# Redesigning a minibinder against a pentapeptide repeat-containing protein

The target was a pentapeptide repeat-containing protein.

Target sequence: MEIAAPQLPPEPVQPSDPALLFRSGEVDDAAFRAADFSGLCCEHLSIRSSRFSGCSLAGAQLSHVQCSDVLFRNCDLSNADFSGCSLHRVRFVDCRLSGANFAETTARHLTVERCKGEYLNLSFSRFRAARFAASRLNGASFSDCRFEQTEFTSCDLSQSEFFGTRLCGLSLADSEIHGLRVREIGSFELKGLKISALQVVELARLLGVEIEP

Starting binder: MQEVIEELFSLSPEERRRKLVDIAYKLFNRMDEDAGALAHDHLVGKYLRGSDDLDGVFRKSLKRYERKSGEKVDAEEIERVIEEVIREELRR

In silico complex, binder last:
Amino acid sequence: MEIAAPQLPPEPVQPSDPALLFRSGEVDDAAFRAADFSGLCCEHLSIRSSRFSGCSLAGAQLSHVQCSDVLFRNCDLSNADFSGCSLHRVRFVDCRLSGANFAETTARHLTVERCKGEYLNLSFSRFRAARFAASRLNGASFSDCRFEQTEFTSCDLSQSEFFGTRLCGLSLADSEIHGLRVREIGSFELKGLKISALQVVELARLLGVEIEP
Amino acid sequence: MQEVIEELFSLSPEERRRKLVDIAYKLFNRMDEDAGALAHDHLVGKYLRGSDDLDGVFRKSLKRYERKSGEKVDAEEIERVIEEVIREELRR
């Protein structure tokens, strides 16, 4: 599977007034370093060919933001509202995404790597060519999602939710799935899911059995 | 186009948001993905924001696409594809 990288400019603009640029509704070819956007409210923002390094977007209200060719590295997006966004060739690397709302998102060529995404809300989202790697996704919601060409590697998916999400073709064999939530063991979510033999024990709990050591 | 937009807005806000996610997904998959991103950008800017600067937003996005791709874009085809995708999703 091939995940396309963000196409970033070799000579980005380093804006002197980042907040003013965000208010314009369009952020193109920019680089932000250690900028503070926490709590910023700007809906329908478009961000293109830009990178954010060591920035805070904590609690930012960026509903319907459209991102194309964007890199977030070492950023804090905890509790940010990115609901209804689109992500095209976007990478989140070493970011805090805890409690962020990415519900109703469409994503193509998305990478989430080494992120802290406890309780990340990705419900009602559509993914093609996405990779979640080495990330804490405990308690995250992937309910009512659609996955195409998507993989999870070395993630903590403990207590994560997949209600209404077809997992056919996905492998969770090298991820933590303790307490993984689907409606019931016979529901359509688990059909075709690839897990290790040892992980069958975790799913057997959906039958109401107790596992003896 | 106006007809399908009106039907889309006749849905409850929750149903509309759900359809818009699927519409966006199809736009990225129906065309070259950069053209799909442009199409989605146009739909949002022109028909969903209610902005009086809709042509300006699309024109800026169009120029960015043409600069990066080296290809000229038929705006009428973009509109036709958007309308087609919306009709498909409204029928589901």
């Amino acid at each position: 599977m091939e995940i396309a990288a963000p196409q970033l400019p070799p000579e980005p603009v380093q804006p002197s007034d980042p907040a003013l640029l965000f208010r314009s509704g369009e952020v193109d070819d920019a680089a932000f370093r250690a900028a503070d956007f926490s709590g910023l409210c700007c809906e329908h923002l478009s961000i293109r060919s830009s990178r954010f390094s060591g920035c805070s977007l904590a609690g930012a209200q960026l509903s319907h933001v459209q991102c194309s060719d964007v890199l977030f590295r070492n950023c804090d997006l905890s509790n940010a509202d990115f609901s209804g966004c689109s992500l095209h060739r976007v990478r989140f690397v070493d970011c805090r995404l805890s409690g962020a709302n990415f519900a109703e998102t469409t994503a193509r060529h998305l990478t989430v790597e080494r992120c802290k995404g406890e309780y990340l809300n990705l419900s009602f989202s559509r993914f093609r060519a996405a990779r979640f790697a080495a990330s804490r996704l405990n308690g995250a919601s992937f309910s009512d999602c659609r996955f195409e060409q998507t993989e999870f590697t070395s993630c903590d998916l403990s207590q994560s939710e997949f209600f209404g999400t077809r997992l056919c073709g996905l492998s969770l064999a090298d991820s933590e799935i303790h307490g993984l939530r689907v409606r019931e063991i016979g529901s359509f979510e688990l059909k075709g899911l690839k897990i290790s033999a040892l992980q069958v024990v975790e799913l057997a709990r959906l039958l109401g059995v107790e596992i003896e050591p | 186009m106006q007809e399908v937009i009106e039907e889309l807005f006749s849905l409850s806000p929750e149903e509309r948001r759900r359809k818009l996610v699927d519409i966006a997904y199809k736009l990225f998959n129906r065309m070259d993905e950069d053209a799909g991103a442009l199409a989605h950008d146009h739909l949002v800017g022109k028909y969903l924001r209610g902005s009086d600067d809709l042509d300006g937003v699309f024109r800026k996005s169009l120029k960015r696409y043409e600069r990066k791709s080296g290809e000229k874009v038929d705006a009428e085809e973009i509109e036709r594809v958007i309308e087609e995708v919306i009709r498909e999703e409204l029928r589901r």

All structures and binding effects described here were computed, and none were measured.

## Leu48Val

Leu48, in the binder's third helix, had no stable contact with the target. With Leu48Val in place, the binder was predicted to outbind the starting design.

Val48 made no stable contact either, but neighbouring binder Arg49 now rested against target Glu43 and hydrogen-bonded to the backbone of target Ser63. The benefit may therefore have been indirect. This mutant became the template, meaning the best design so far and the basis for further replacements.

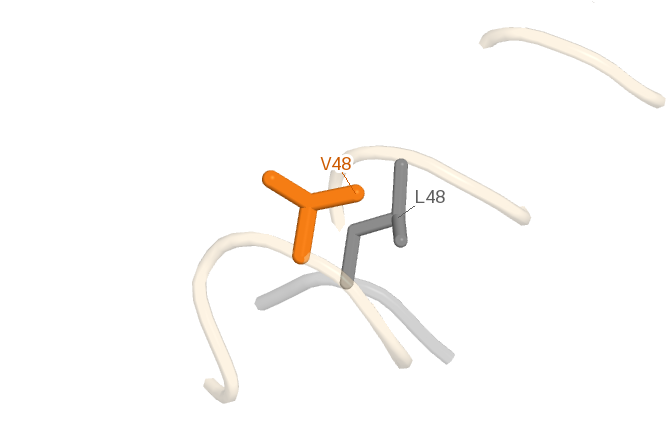
Leu48Val, with the old side chain gray and the new one orange; target residues, blue in close-ups, are too distant to appear here. The close-ups each come from a single predicted structure, whose polar contacts are dashed; the text follows the consensus of the predictions, so the two can differ.

## His40Asn and Arg59Glu

Binder His40, in helix 3, hydrogen-bonded to target Gln66, while Arg59 in helix 4 had no lasting partner on the target. Introducing His40Asn and Arg59Glu raised predicted binding.

Asn40 kept the hydrogen bond, and Glu59 made no lasting contact. Elsewhere, binder Glu33 gained packing with target His88 and a salt bridge to target Arg89, while the bond to target Ser63 disappeared. The contacts at the replaced positions did not explain the gain. Both replacements were carried forward.

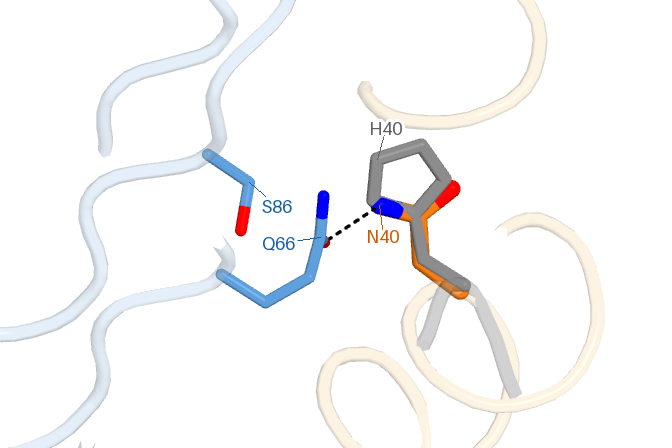
His40Asn beside target Gln66 and Ser86.

## Pro13Glu, Tyr25Phe, Ala35Leu and Lys46Leu

Of these four binder residues, only Tyr25 in helix 2 engaged the target, lying against its Thr106, Arg126 and Arg128 and hydrogen-bonding to its Glu148. The mutant was expected to bind more tightly than the template.

Phe25, lacking the hydroxyl, packed against all four. Binder Asp41 and Val48 gained contacts around target His44, while binder Phe28 and Glu33 lost some. The interface may have settled differently, though no single replacement could be credited. All four entered the template.

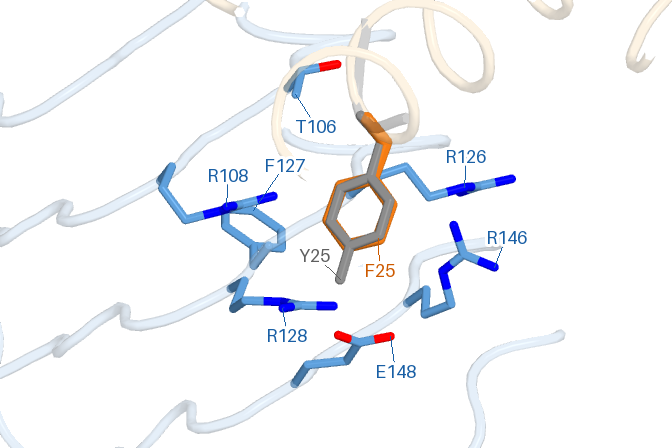
Tyr25Phe among target Thr106, Arg126, Arg128 and Glu148.

## Asp34Phe, Gly45Leu, Tyr47Phe and Ser61Glu

In binder helix 3, Asp34 formed a salt bridge with target Arg89, Gly45 grazed target His44, and Tyr47 leaned on target His64. Ser61 in helix 4 hydrogen-bonded to target Arg48. The computed verdict on replacing all four was that binding worsened greatly.

No reliable bound structure emerged. Lost polar pairings and added bulk were plausible causes, and the template was kept.

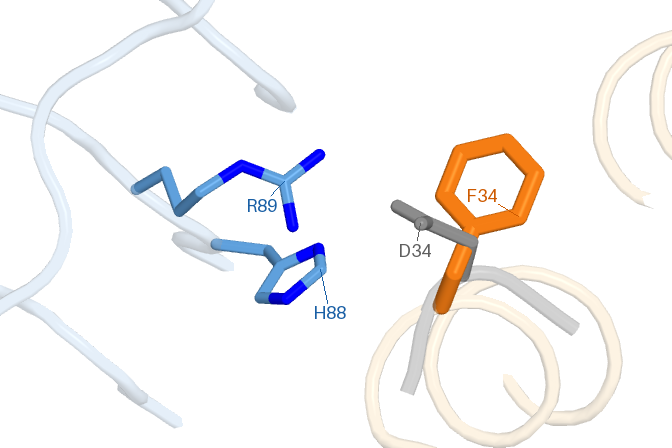
Asp34Phe near target His88 and Arg89.

## Ala24Met, Phe28Arg, Arg49Gln and Arg64Met

In binder helix 2, Ala24 touched target Thr106, and Phe28 sat against target His88, Thr106 and Arg108. Binder Arg49 only brushed the surface, whereas binder Arg64 had several contacts, including a salt bridge to target Asp29. Together, these replacements sharply weakened modelled binding.

The mutant could not be placed with confidence and was dropped. An arginine beside target Arg108 may have been repelled, but that effect was not isolated.

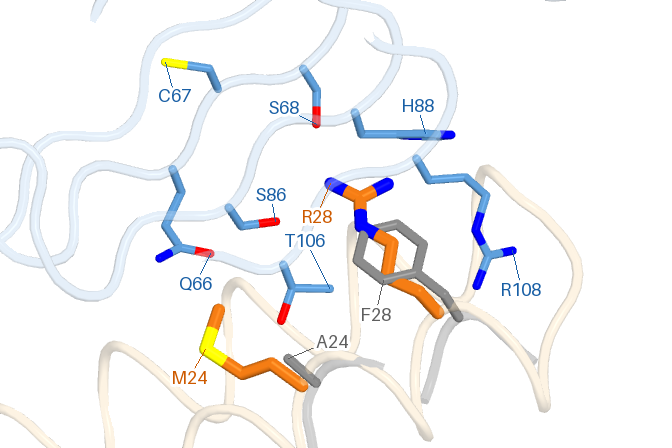
Phe28Arg and Ala24Met laid onto the template's pose, near target His88, Thr106 and Arg108.

## Ala24Ser, Phe25Tyr, Phe28Asp and Lys68Arg

Binder Ala24, Phe25 and Phe28 all met target Thr106, and Lys68 in helix 4 paired with target Asp29. Benchmarked against the template, this mutant ranked far lower for predicted binding.

The binder adopted a different pose, its Asp28 pairing with target Arg96 and Arg136 and its Arg68 with target Glu176. Making helix 2 more polar probably undermined the original site. The new salt bridges did not compensate, and the template stayed.

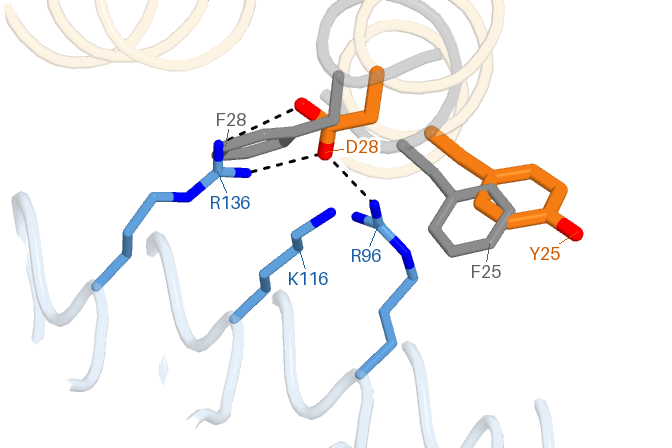
Phe25Tyr and Phe28Asp near target Arg96, Lys116 and Arg136, with the template laid onto the mutant's pose.

## Val21Leu and Phe25Arg

Binder Val21, in helix 2, nestled against target Glu104, Phe124 and Arg126, sharing that arginine with binder Phe25. With Val21Leu and Phe25Arg in place, the binder was predicted to fall far short of the template.

There was no trustworthy pose to inspect. Leucine may have fitted poorly, or Arg25 may have been repelled by the target's nearby arginines. Neither was kept.

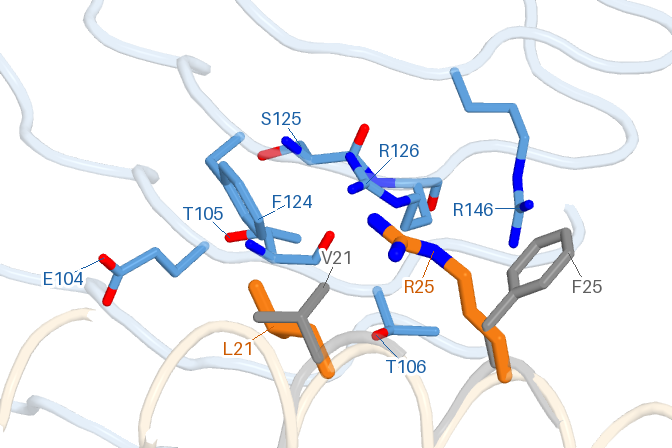
Val21Leu and Phe25Arg laid onto the template's pose, near target Glu104, Phe124, Arg126 and Arg146.

## Glu33Pro

Binder Glu33, in helix 3, hydrogen-bonded to target His88 and His109 and formed a salt bridge with target Arg108. Introducing Glu33Pro lowered predicted binding.

Pro33 still touched target Arg108 but made none of those polar bonds, and binder Val44 and Arg64 lost some packing. The missing carboxylate was the likely cost. The template kept its glutamate.

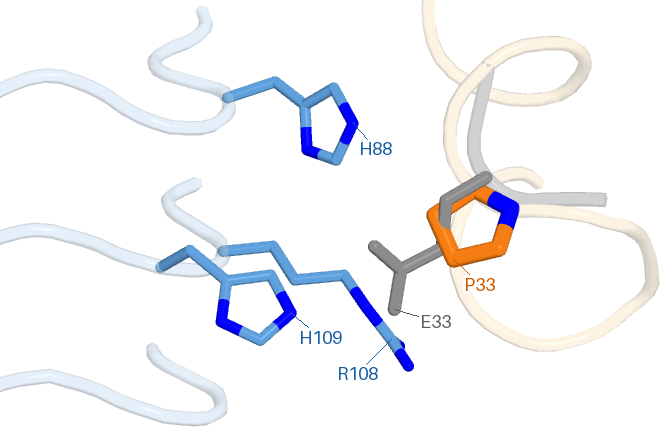
Glu33Pro beside target His88, Arg108 and His109.

## Val21Ile and Phe28Asn

Binder Val21 lay against target Glu104, Phe124 and Arg126, while binder Phe28 covered target His88, Thr106 and Arg108. This mutant was expected to bind much more weakly than the template.

Ile21 lost contact with target Phe124, and Asn28 retained only target Arg108. Between them, binder Phe25 also lost packing. Removal of the ring at position 28 probably contributed, although isoleucine could have too. Both replacements were discarded.

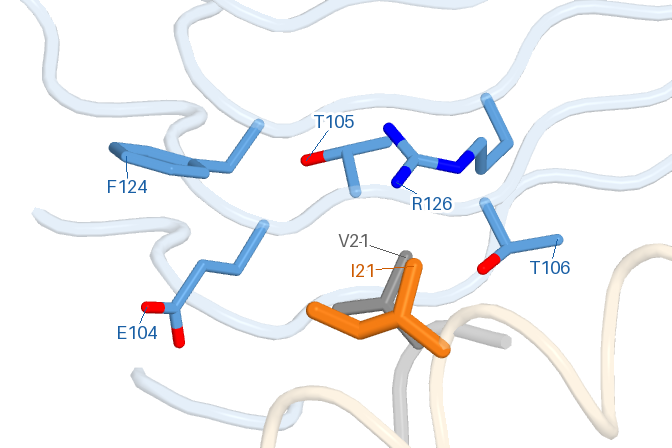
Val21Ile among target Glu104, Thr106, Phe124 and Arg126.

## Phe25Tyr, Asn40His, Gly45Arg and Leu46Lys

Three of these replacements restored starting residues. Binder Phe25 occupied the patch around target Arg126, Asn40 bonded to target Gln66, Gly45 skimmed target His44, and Leu46 had no regular contact. The predicted verdict was that binding worsened.

Tyr25 regained its bond to target Glu148, and Arg45 bonded to target Ser46 and the backbone of target Gly25. However, His40 made only glancing contact, and binder Asp41 and Val44 lost interactions. The long arginine may have nudged helix 3 out of position. The template was unchanged.

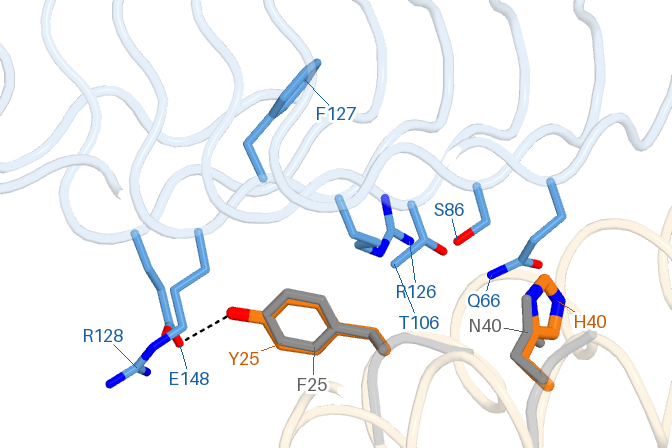
Phe25Tyr and Asn40His with target Gln66, Thr106, Arg126 and Glu148.

## Glu33Lys

This replacement reversed the charge of binder Glu33, the partner of target His88, Arg108 and His109. Glu33Lys greatly weakened computed binding.

Lys33 scarcely reached target His88, and binder Asn29, Asn40 and Asp41 lost hydrogen bonds. Proline had removed an attraction, but lysine probably added repulsion from target Arg108, which would explain the larger penalty. It was not kept.

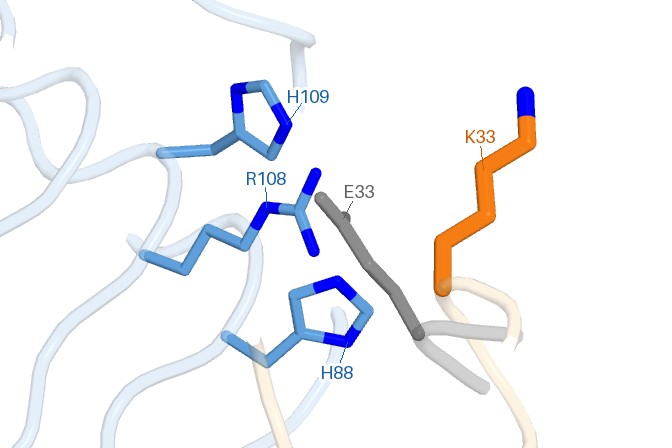
Glu33Lys beside target His88, Arg108 and His109.

## Phe25Trp, Val48Leu, Asp52Glu and Ile78Leu

Binder Phe25 lay on target Thr106, Arg126, Arg128 and Glu148, and binder Val48 on target Glu43, His44 and His64. The binder's Asp52, in a loop, and Ile78, in helix 5, made no persistent contact. Set against the template, the mutant ranked about equally for predicted binding.

Trp25 reached target Arg108 and Phe127 but left Thr106, while Leu48 kept both histidines. The site seemed to have room for a larger ring, although opposing effects could have cancelled. The template remained.

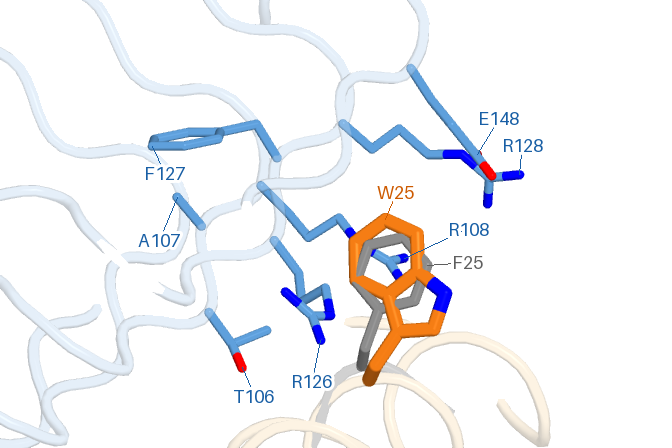
Phe25Trp among target Arg108, Arg126, Phe127, Arg128 and Glu148.

## Asp22Glu, Phe28Tyr, Asp34Tyr and Val44Gln

Binder Asp22 and Asp34 formed salt bridges with target Arg126 and Arg89, respectively. Binder Phe28 covered the patch at target His88, and binder Val44 touched target His64 and Gln66. With these replacements in place, the binder was predicted to underperform the template by a wide margin.

Glu22 added a bridge to target Arg146, but Tyr34 traded its bridge for packing. Tyr28 lost target His88, and Gln44 lost target His64. Any of these losses could have mattered, and the mutant was set aside.

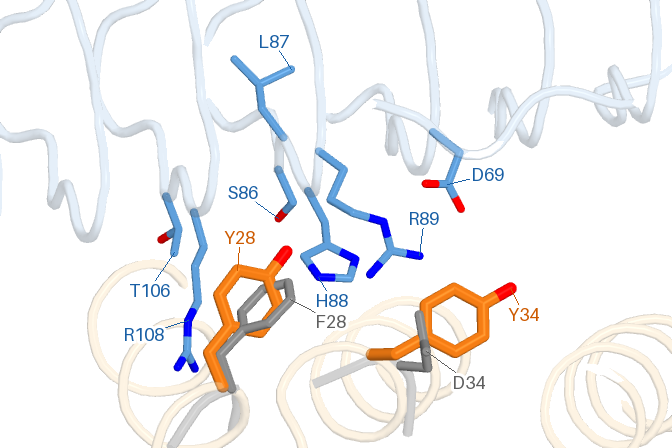
Phe28Tyr and Asp34Tyr near target His88, Arg89, Thr106 and Arg108.

## Phe28Val

Here binder Phe28, whose ring spanned target His88, Thr106 and Arg108, was replaced alone. Introducing Phe28Val lowered modelled binding.

Val28 made only a backbone hydrogen bond to target Arg108. Being hydrophobic was apparently not enough without the ring's reach and flat face, so Phe28 stayed.

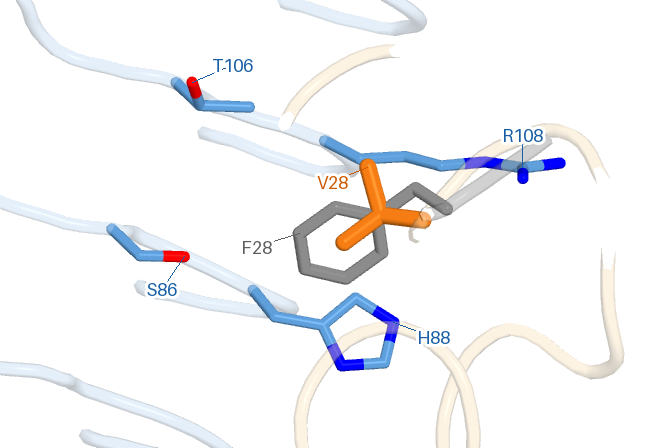
Phe28Val beside target Ser86, His88, Thr106 and Arg108.

## Phe25Glu and Asn29Asp

Binder Phe25 rested on the patch containing target Arg126 and Arg128, while binder Asn29, a helical turn away, hydrogen-bonded to target Arg108. The mutant was expected to bind about as tightly as the template.

Glu25 formed a salt bridge with target Arg146, and Asp29 paired with target Arg108 and Arg128. Charge attraction plausibly offset the lost ring packing, but the mutant did not displace the template.

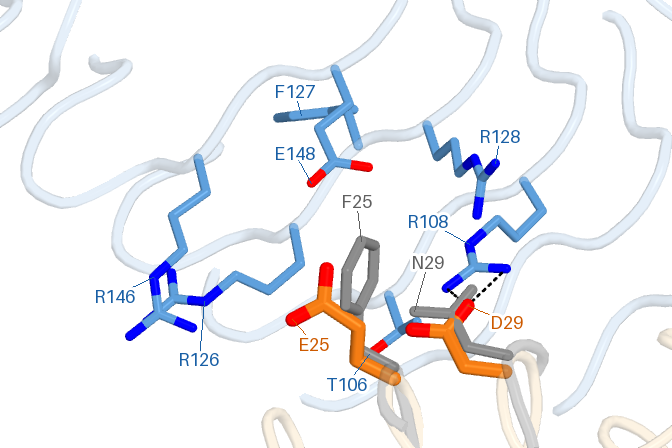
Phe25Glu and Asn29Asp among target Arg108, Arg126, Arg128 and Arg146.

## The resulting design

The best design overall was the third mutant, carrying Pro13Glu, Tyr25Phe, Ala35Leu, His40Asn, Lys46Leu, Leu48Val and Arg59Glu. It was predicted to bind far better than the start, with a confidently modelled interface.

Final sequence: MQEVIEELFSLSEEERRRKLVDIAFKLFNRMDEDLGALANDHLVGLYVRGSDDLDGVFEKSLKRYERKSGEKVDAEEIERVIEEVIREELRR

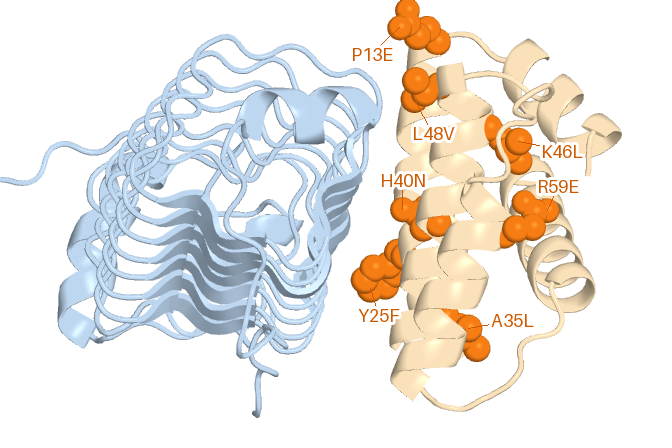
The final complex, with the target pale blue, the binder pale orange and side chains that differ from the start as orange spheres.

## What this target wanted

The predictions favored a binder that laid helices 2 to 4 across the target's strands. The clearest preferences were phenylalanine at binder position 28, covering target His88, Thr106 and Arg108, and glutamate at binder position 33, engaging target His88, Arg108 and His109. Every mutant that altered either fared worse.

Binder position 25 seemed more flexible. Phenylalanine, tryptophan and glutamate (alongside Asp29) all appeared in designs with similar predicted binding. At binder position 48, valine was favored over leucine when changed alone.

Other binder positions were supported only by contacts or combined replacements. These included compact nonpolar Val21, Ala24 and Val44, and Asn40 as a hydrogen-bond partner. Asp22, Asp34 and Asp41 faced target arginines, while the binder's Arg17, Arg64 and Lys68 faced acidic residues.

The predictions argued against shrinking binder Phe28 and against removing or reversing the charge of Glu33. More tentatively, they disfavored polar residues at position 28, arginine at 25, aromatic rings at 34 and bulk at 45.